# Sequence variants of an antibody Fv against a DUF5062 family protein

## Sequences and binding site

The target is a DUF5062 family protein from Aliagarivorans, and the sequence used may be one domain of it. The binder is an antibody Fv with a heavy chain (HC) and a light chain (LC).

Target sequence: MKTYKHEAQMLKKALQVGELYAQQRGFAKFPAGTSEKDKVAAIYMLLAEDKQLTPLPKDKQTGPEMRHKLVLWLAKQLPEDHYLLET

Starting binder sequence: VH: EVQLVESGGGLVQPGGSLRLSCEASEIILSKYMMNWVRQAPGKGLEWVSIINVAGQTDYADSVKGRFTISRDNSKNTMYLQMNSLRAEDTAVYYCAREDLVRGLDFWGQGTLVTVSS VL: QSVLTQPPSVSAAPGQKVTISCSGSSSKLDEYDISWYQQLPGTAPKLLIYDDRMRPSGIPDRFSGSKSGTSATLGITGLQTGDEADYYCGTWDLITNSWVFGGGTKLTVL

Here is the predicted structure of the unmutated complex.
Amino acid sequence: MKTYKHEAQMLKKALQVGELYAQQRGFAKFPAGTSEKDKVAAIYMLLAEDKQLTPLPKDKQTGPEMRHKLVLWLAKQLPEDHYLLET
Amino acid sequence: EVQLVESGGGLVQPGGSLRLSCEASEIILSKYMMNWVRQAPGKGLEWVSIINVAGQTDYADSVKGRFTISRDNSKNTMYLQMNSLRAEDTAVYYCAREDLVRGLDFWGQGTLVTVSS
Amino acid sequence: QSVLTQPPSVSAAPGQKVTISCSGSSSKLDEYDISWYQQLPGTAPKLLIYDDRMRPSGIPDRFSGSKSGTSATLGITGLQTGDEADYYCGTWDLITNSWVFGGGTKLTVL
């Protein structure tokens, strides 16, 4: 499993870009106070529905594994020389 | 090379209307969020409006109800319909492409709108 | 928060270094990606820096960006007369669903 030097920052950026992706798709912004867990799940489900990532098997749709999928999805969006891609 | 070309600016009296166009080349506009940003003479940048990939729109409070952003995908062109123009709408109007990661990464050259009696 | 504050002007001699600040008035910039735009006289703005510190292709490495706390900074080294321009910081505000720009900084090279 690929691990980035800045994994926590990668997740934060993935949620920012994922929310912008959701706005592109016509979804309202998340309500104030929406937890990180709920944002991760919502963005993961949207990206999976849109075939932007390969869905996890049902028995592996856990918080940590969904977070990692979002990180991998973000990595594909970043230029090759982006500092967040350091391992 | 990506190019964005604005047109439709000119001199108009207060209360008048204009429609601005932004024609794109080398990209498909409907794949991007597209923005209008304006700059009054000698002043800074002010965001005006956005149209997202789904065709939903939003506006700065100063122009809500008077301006309408739209897109014609068959012409690869974005528009800004400006009604009930006021002197404070005098500005150069830029169209700008928004990338999910890079922000406003391509800008047109702008078109001047002058609202004066 | 929808205000980004920049100094109205800065100046330095050719070959020297200058920094331009961009401060949030009521929010932490840590949660926002800051971009910088260069506007040469009589031209459209051009993306100079994105994601706080990344240079698009074609932007020389004498332009740099950083962010700490509530402040972002554009650095320019080896100043050239062709760097005379207005510089704007900007971000997309997820709360107001709008782009927000600083007031701009005029750089004079003398």

Residues are numbered sequentially along each chain. Binder residues carry the label HC or LC, and all others belong to the target. Every structure described here, and every gain, loss or tie in binding, is a computational estimate, not a measurement.

The site combines a helical face, including Lys12, Lys13, Gln16, Val17, Glu19, Leu20, Tyr21, Gln23 and Gln24, with loop residues Gly26, Lys29, Leu78, Pro79, Asp81 and His82. Gln77 and Tyr83, both helical, complete its far side. In the starting model, HC Leu100 lies against Val17, Leu20 and Tyr21, while HC Val101 covers Gln77 and Leu78. LC Asp33 and LC Asp51 both form salt bridges with Lys13. Each variant below is compared with the current lead, which at first is the starting binder.

## LC p.Glu31Gln + LC p.Tyr50Ile + LC p.Asp51Tyr

With LC p.Glu31Gln + LC p.Tyr50Ile + LC p.Asp51Tyr in place, the binder is predicted to bind the target far worse, so the lead is unchanged. In the lead, LC Glu31 (CDR-L1) grazes Gln16, and LC Tyr50, a framework residue, grazes Pro79. LC Asp51 (CDR-L2) does more, pairing with Lys13 and hydrogen-bonding to His82. The variant yields no reliable placement, so its new contacts cannot be read. Loss of the negative charge facing Lys13 probably contributes, though the three substitutions are not separated.

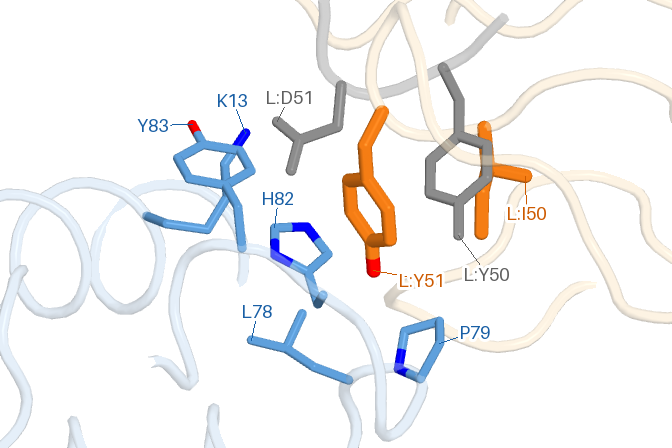
Close-up of LC p.Asp51Tyr and LC p.Tyr50Ile near Lys13, Leu78, Pro79, His82 and Tyr83, with old side chains gray, new ones orange and target residues blue. Throughout, dashed lines are the polar contacts of just the one model drawn; the text counts only contacts that most of the models share.

## LC p.Trp92Tyr + LC p.Asn97Val

It is LC p.Trp92Tyr + LC p.Asn97Val that is evaluated next, and the resulting binder is predicted to be tighter than the current lead; it becomes the new lead. Both positions lie in CDR-L3. LC Trp92 only grazes Leu20 and Gln23, whereas LC Tyr92 rests firmly on Leu20 and hydrogen-bonds to Gln23. LC Val97 touches Gln23 as lightly as LC Asn97 did. A backbone hydrogen bond also appears between HC Val53 and Gln24. Tyrosine, both aromatic and polar, plausibly suits this mixed patch, but the pair is tested only together.

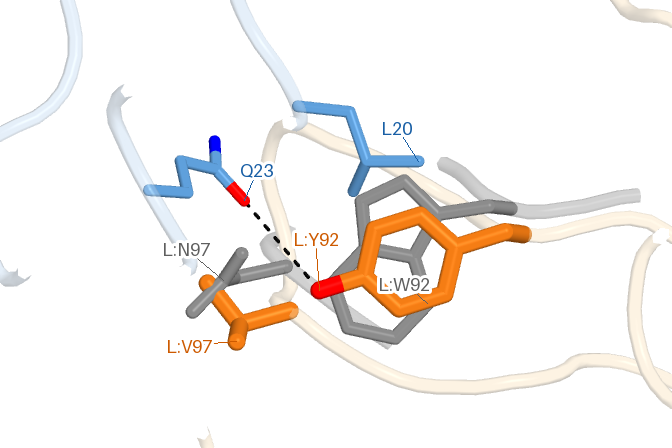
Close-up of LC p.Trp92Tyr and LC p.Asn97Val near Leu20 and Gln23.

## HC p.Asn52Leu + LC p.Leu94His

After HC p.Asn52Leu + LC p.Leu94His, the predicted affinity for the target is lower, and the substitutions are not carried forward. HC Asn52 (CDR-H2) has a side-chain hydrogen bond to the backbone of Gln23 and lies against Gln24; HC Leu52 keeps only the contact with Gln24. LC Leu94 (CDR-L3) covers Glu19 and Leu20 while its backbone hydrogen-bonds to Gln23. LC His94 retains only slight contacts with Gln16, Gln23 and Lys29. The hydrogen bond from HC Gln56 to the backbone of Gly26 also disappears. A likely reason is that leucine cannot replace asparagine's polar side-chain contact, although the histidine may matter as much.

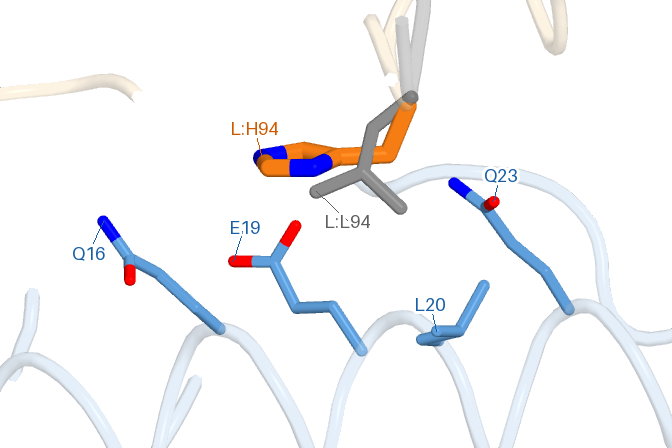
Close-up of LC p.Leu94His near Gln16, Glu19, Leu20 and Gln23.

## HC p.Leu100Trp + HC p.Arg102Thr + LC p.Tyr92Val

What happens to predicted binding with HC p.Leu100Trp + HC p.Arg102Thr + LC p.Tyr92Val is that it goes down by a large margin; the lead stands. HC Leu100 (CDR-H3) sits against Val17, Leu20, Tyr21 and Gln24, and HC Arg102, in the same loop, rests on Pro79. LC Tyr92 supplies its contact with Leu20 and its hydrogen bond to Gln23. The model finds no dependable pose for the variant. Valine has no polar group with which to replace the tyrosine's hydrogen bond, which may be part of the cause, but the heavy-chain changes cannot be excluded.

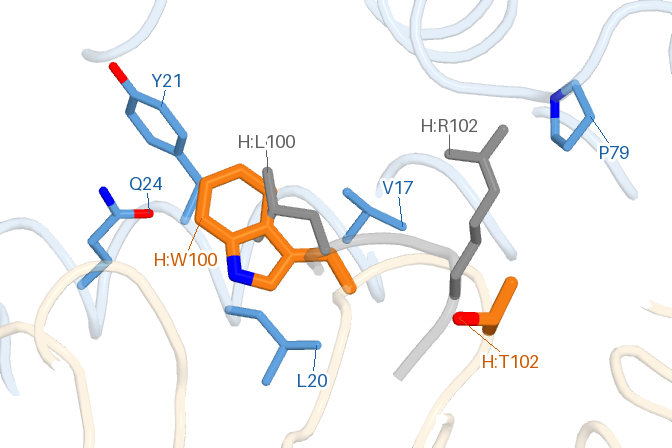
Close-up of HC p.Leu100Trp and HC p.Arg102Thr near Val17, Leu20, Tyr21, Gln24 and Pro79.

## HC p.Glu98Gln + LC p.Asp33Pro

With HC p.Glu98Gln + LC p.Asp33Pro in place, the binder is predicted to bind the target far better, and it becomes the current lead. HC Glu98 (CDR-H3) skims Leu20, and HC Gln98 does the same without the negative charge. In CDR-L1, LC Asp33 gives up its salt bridge with Lys13, and LC Pro33 lies against Gln16 instead. Lys13 keeps its salt bridge with LC Asp51, which may make the lost one less costly. The contacts do not explain so large a gain, nor do they show which substitution produces it.

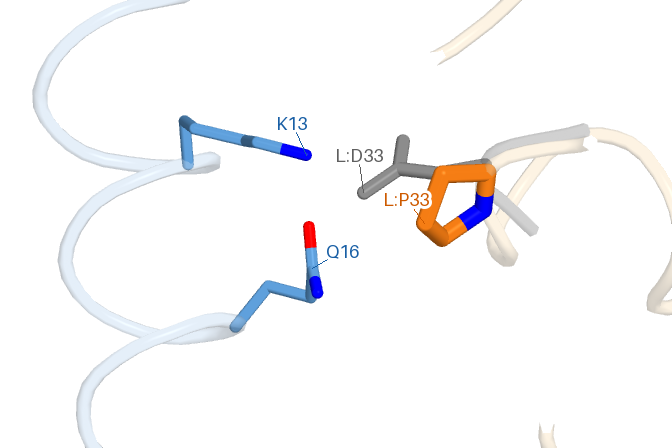
Close-up of LC p.Asp33Pro near Lys13 and Gln16.

## HC p.Val53Thr + HC p.Arg102Leu + LC p.Glu31Asp

It is HC p.Val53Thr + HC p.Arg102Leu + LC p.Glu31Asp that is evaluated here, and the resulting binder is predicted to be tighter than the lead, which it replaces. HC Thr53 (CDR-H2) keeps the backbone hydrogen bond and the packing that HC Val53 had with Gln24, and adds a side-chain hydrogen bond to that residue's backbone. HC Leu102 brushes Pro79 much as HC Arg102 did. LC Asp31, where glutamate had no steady contact, forms a salt bridge with Lys12. The new polar and charged contacts plausibly outweigh two lost contacts with Gln24, from HC Ala54 and HC Leu100. Credit remains shared among the three.

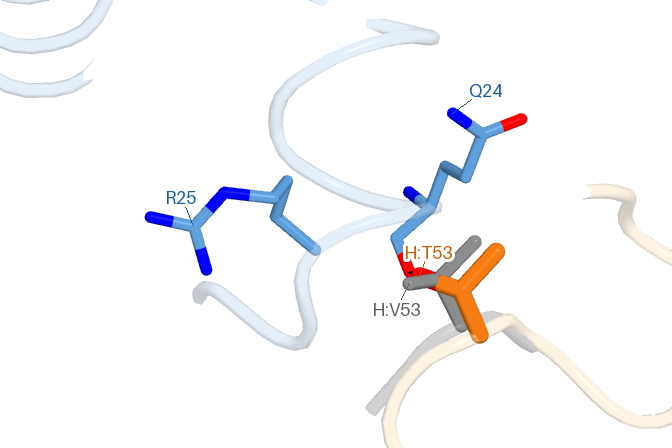
Close-up of HC p.Val53Thr near Gln24 and Arg25.

## LC p.Leu94Pro + LC p.Val97Phe

After LC p.Leu94Pro + LC p.Val97Phe, the predicted affinity for the target is about the same, and the lead is kept. LC Leu94 touches Glu19, Leu20 and Gln23; LC Pro94 keeps only Leu20 but preserves the backbone hydrogen bond to Gln23. LC Phe97 rests on Gln23, as LC Val97 does. Elsewhere, the salt bridge between LC Asp31 and Lys12 is lost, while HC Leu100 regains Val17. The retained nonpolar contact with Leu20 may help to limit the cost, with gains and losses roughly cancelling.

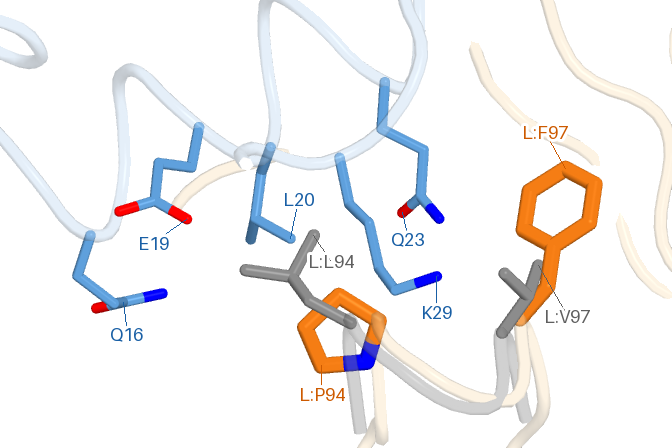
Close-up of LC p.Leu94Pro and LC p.Val97Phe near Gln16, Glu19, Leu20, Gln23 and Lys29.

## LC p.Tyr50Met + LC p.Leu94Glu

What happens to predicted binding with LC p.Tyr50Met + LC p.Leu94Glu is that it falls sharply, so neither substitution is adopted. LC Tyr50 lies against Pro79 and His82, but LC Met50 keeps only Pro79. LC Glu94 still reaches Leu20, and its backbone hydrogen-bonds to Gln23 and Lys29, yet its negative charge sits close to that of Glu19. This repulsion is a probable contributor. The salt bridge from LC Asp31 to Lys12 is lost as well, and the two substitutions are not resolved.

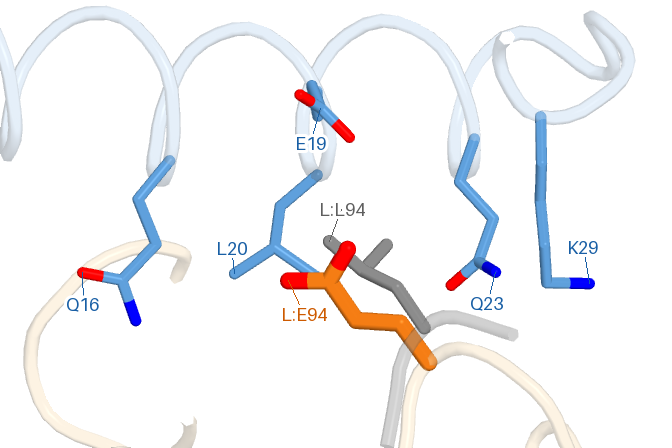
Close-up of LC p.Leu94Glu near Gln16, Glu19, Leu20, Gln23 and Lys29.

## HC p.Leu100Val + LC p.Asp30Tyr + LC p.Asp51Glu

With HC p.Leu100Val + LC p.Asp30Tyr + LC p.Asp51Glu in place, the binder is predicted to bind the target worse, and the lead does not change. HC Leu100 covers Leu20 and Tyr21; the smaller HC Val100 touches Val17 and Leu20 but loses Tyr21. LC Asp30 (CDR-L1) grazes Lys12, whereas LC Tyr30 makes no steady contact. LC Glu51 preserves both the salt bridge with Lys13 and the hydrogen bond to His82. The neighboring salt bridge from LC Asp31 to Lys12 disappears. Reduced negative charge near Lys12 may explain part of the decline.

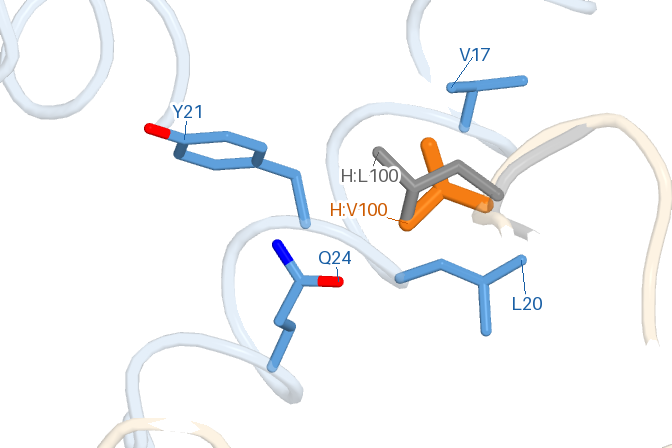
Close-up of HC p.Leu100Val near Val17, Leu20, Tyr21 and Gln24.

## HC p.Gln56Ser + HC p.Val101His + LC p.Asp51Leu

It is HC p.Gln56Ser + HC p.Val101His + LC p.Asp51Leu that is evaluated, and the resulting binder is predicted to be far looser than the lead, which is retained. HC Gln56 (CDR-H2) hydrogen-bonds through its side chain to the backbone of Gly26. HC Val101 (CDR-H3) covers Val17, Gln77 and Leu78, and LC Asp51 holds Lys13 and His82. No trustworthy pose emerges for the variant. Leucine cannot form the aspartate's salt bridge, a likely source of loss, but the other two changes also affect established contacts.

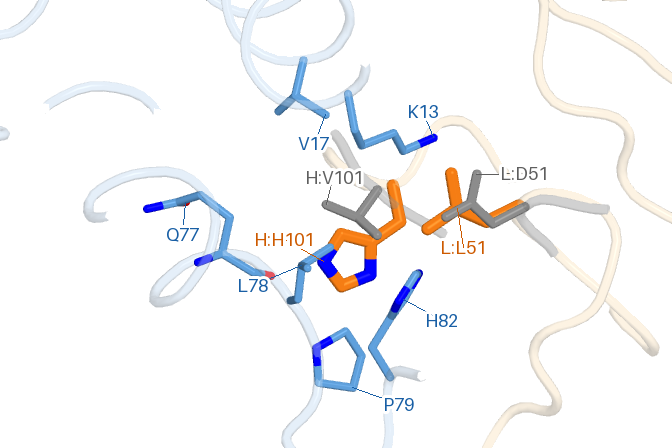
Close-up of HC p.Val101His and LC p.Asp51Leu near Lys13, Val17, Gln77, Leu78, Pro79 and His82, with the variant laid onto the earlier design's pose.

## HC p.Ala54Pro + LC p.Tyr50Arg + LC p.Tyr92Ala

After HC p.Ala54Pro + LC p.Tyr50Arg + LC p.Tyr92Ala, the predicted affinity for the target is far lower, and the lead remains in place. HC Ala54 (CDR-H2) makes only slight contact with Gln24, Arg25 and Gly26. The two tyrosines contribute more: LC Tyr50 rests on Pro79 and His82, and LC Tyr92 engages Leu20 and Gln23. The variant has no pose firm enough to interpret. Alanine lacks both the aromatic ring and the polar group of LC Tyr92, which plausibly hurts, though the effects of the three changes remain entangled.

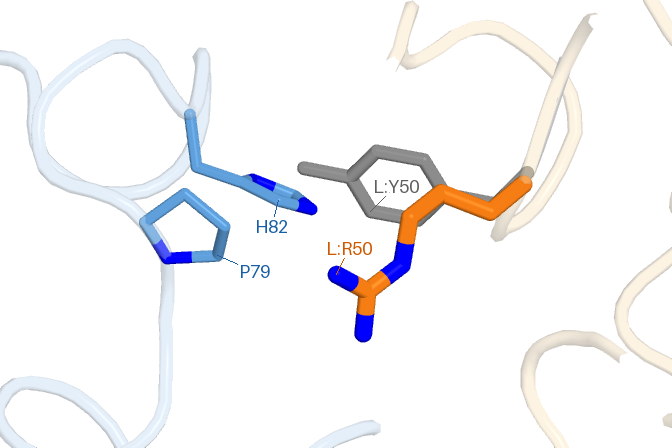
Close-up of LC p.Tyr50Arg near Pro79 and His82, with the variant laid onto the earlier design's pose.

## HC p.Leu100Gln + LC p.Leu94Phe

What happens to predicted binding with HC p.Leu100Gln + LC p.Leu94Phe is that it goes down steeply; the lead is not replaced. HC Gln100 gains hydrogen bonds to Gln24 and Gln77 and touches Val17 and Tyr21, but it loses Leu20. LC Phe94 keeps all the contacts of LC Leu94 and adds Lys29. Meanwhile, HC Gln56 loses its hydrogen bond to Gly26, and HC Val101 loses Val17 and Gln77. Placing a polar side chain where leucine met Leu20 may be unfavorable, but the contact list alone does not account for the size of the drop.

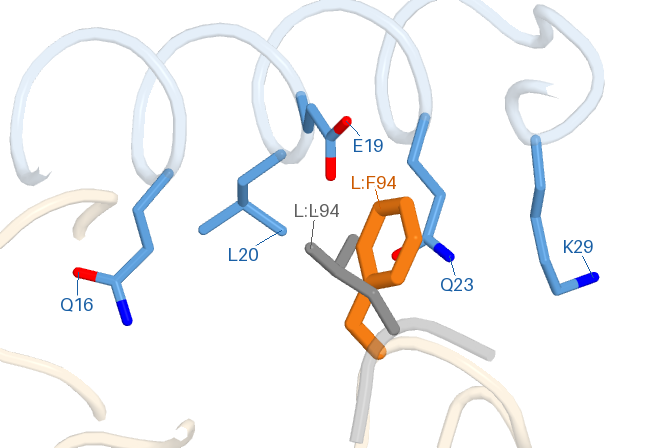
Close-up of LC p.Leu94Phe near Gln16, Glu19, Leu20, Gln23 and Lys29.

## LC p.Tyr50Asp + LC p.Tyr92Leu

With LC p.Tyr50Asp + LC p.Tyr92Leu in place, the binder is predicted to bind the target far worse, leaving the lead as it was. LC Asp50 has no steady contact in place of the tyrosine's packing on Pro79 and His82. LC Leu92 still covers Leu20 but loses Gln23, including the hydrogen bond. The whole pose shifts, and HC Thr53 and HC Gln56 lose hydrogen bonds to Gln24 and Gly26. Leucine's lack of a polar group is a plausible factor, alongside the loss at LC position 50.

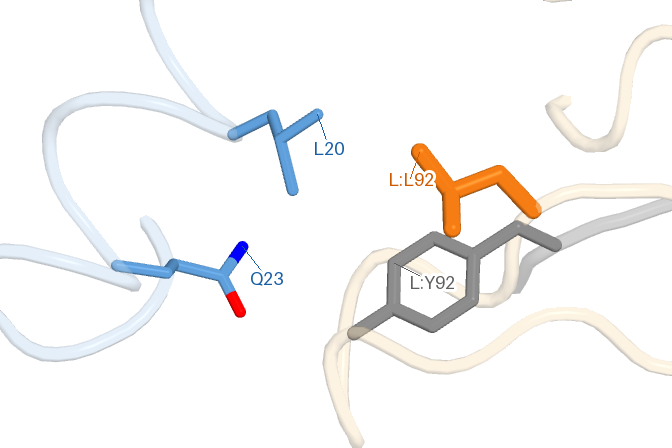
Close-up of LC p.Tyr92Leu near Leu20 and Gln23.

## HC p.Asn52Lys + HC p.Ala54Ile + LC p.Met54Val

It is HC p.Asn52Lys + HC p.Ala54Ile + LC p.Met54Val that is evaluated, and the resulting binder is predicted to be looser than the current lead, which is kept. HC Lys52 lies against Gln23 and Gln24 but lacks the asparagine's hydrogen bond to the backbone of Gln23. HC Ile54 gains a backbone hydrogen bond to Gln24 and packing on Arg25. LC Val54 (CDR-L2) still covers His82 and Tyr83, as LC Met54 does. HC Gln56 loses its contacts with Gly26, and LC Asp31 loses Lys12. These lost polar contacts may outweigh the gains, without identifying a single responsible substitution.

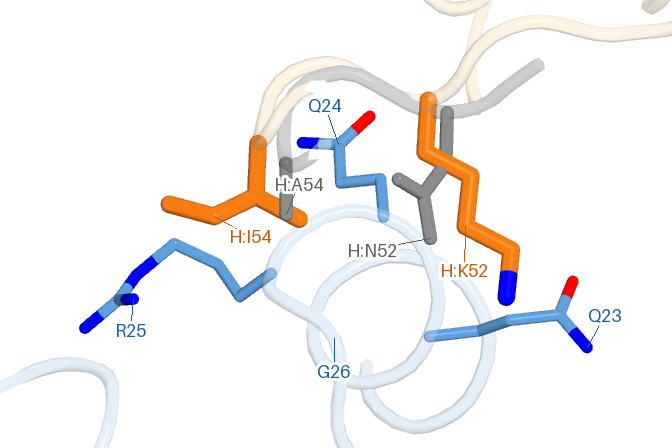
Close-up of HC p.Asn52Lys and HC p.Ala54Ile near Gln23, Gln24, Arg25 and Gly26.

## LC p.Asp51Glu + LC p.Tyr92Arg

After LC p.Asp51Glu + LC p.Tyr92Arg, the predicted affinity for the target is far lower, and the substitutions are set aside. LC Glu51 again maintains the salt bridge with Lys13 and the hydrogen bond to His82. LC Arg92 keeps a hydrogen bond to Gln23 but loses the packing on Leu20. Contacts from LC Asp31 to Lys12, LC Pro33 to Gln16 and LC Tyr50 to Pro79 also vanish. A charged side chain is probably a poor substitute for an aromatic one against Leu20, although the glutamate is not cleared of blame.

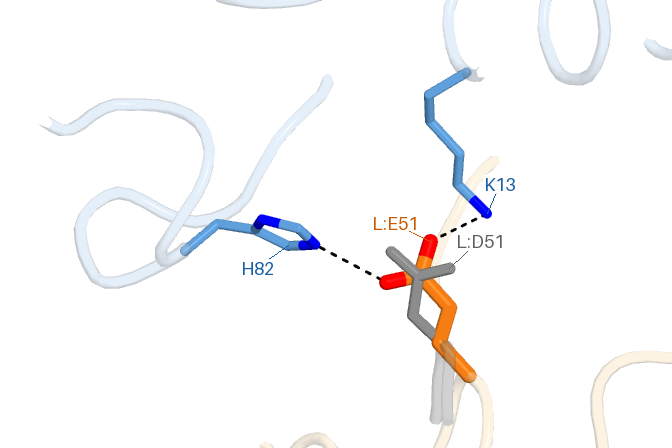
Close-up of LC p.Asp51Glu near Lys13 and His82.

## The resulting binder

The best predicted binder is the lead established by HC p.Val53Thr + HC p.Arg102Leu + LC p.Glu31Asp. It also carries HC p.Glu98Gln, LC p.Asp33Pro, LC p.Trp92Tyr and LC p.Asn97Val, and is predicted to bind far better than the starting binder.

Final binder sequence: VH: EVQLVESGGGLVQPGGSLRLSCEASEIILSKYMMNWVRQAPGKGLEWVSIINTAGQTDYADSVKGRFTISRDNSKNTMYLQMNSLRAEDTAVYYCARQDLVLGLDFWGQGTLVTVSS VL: QSVLTQPPSVSAAPGQKVTISCSGSSSKLDDYPISWYQQLPGTAPKLLIYDDRMRPSGIPDRFSGSKSGTSATLGITGLQTGDEADYYCGTYDLITVSWVFGGGTKLTVL

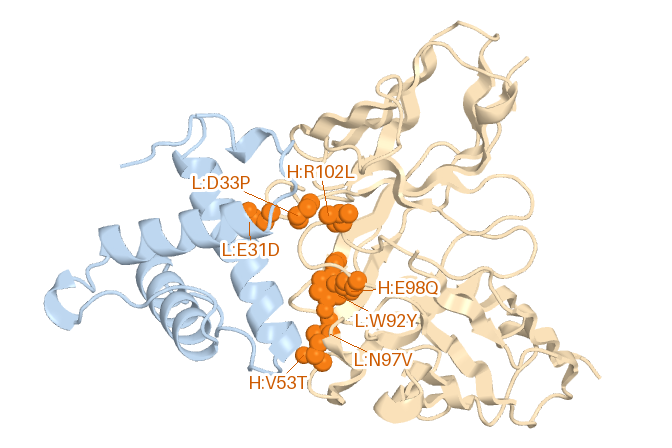
The whole final complex, with the target pale blue, the binder pale orange and the side chains that differ from the start shown as orange spheres.

## What this target wants from a binder

The predictions favor a tyrosine at LC position 92, where it can both cover Leu20 and hydrogen-bond to Gln23. Valine, alanine, leucine and arginine all accompany large predicted losses there, though always beside other changes. At LC position 94, a nonpolar residue that keeps the backbone hydrogen bond to Gln23 seems suitable: leucine and proline are tolerated, glutamate beside Glu19 looks risky, and the poor phenylalanine result remains unexplained.

Negative charge is favored opposite the lysines, with LC Asp31 facing Lys12 and LC Asp51 facing Lys13. Yet charge is not needed everywhere, since LC Pro33 belongs to a much improved variant despite losing a salt bridge. Glutamate at LC position 51 preserves the contacts but appears only in weaker combinations.

On the heavy chain, the predictions favor small polar side chains at positions 52 and 53, where asparagine and threonine hydrogen-bond to the backbones of Gln23 and Gln24, and glutamine at position 56 to reach Gly26. Leucine at position 100 and valine at position 101 suit the nonpolar patch around Val17, Leu20 and Leu78; no replacement tried at either improves the prediction. LC Tyr50 likewise appears worth keeping against Pro79 and His82.

The main things to avoid are negative charge near Glu19, loss of the aromatic ring at LC position 92, and new contacts bought at the expense of this polar network. Because most substitutions are tested in combination, these remain predicted preferences, not isolated effects.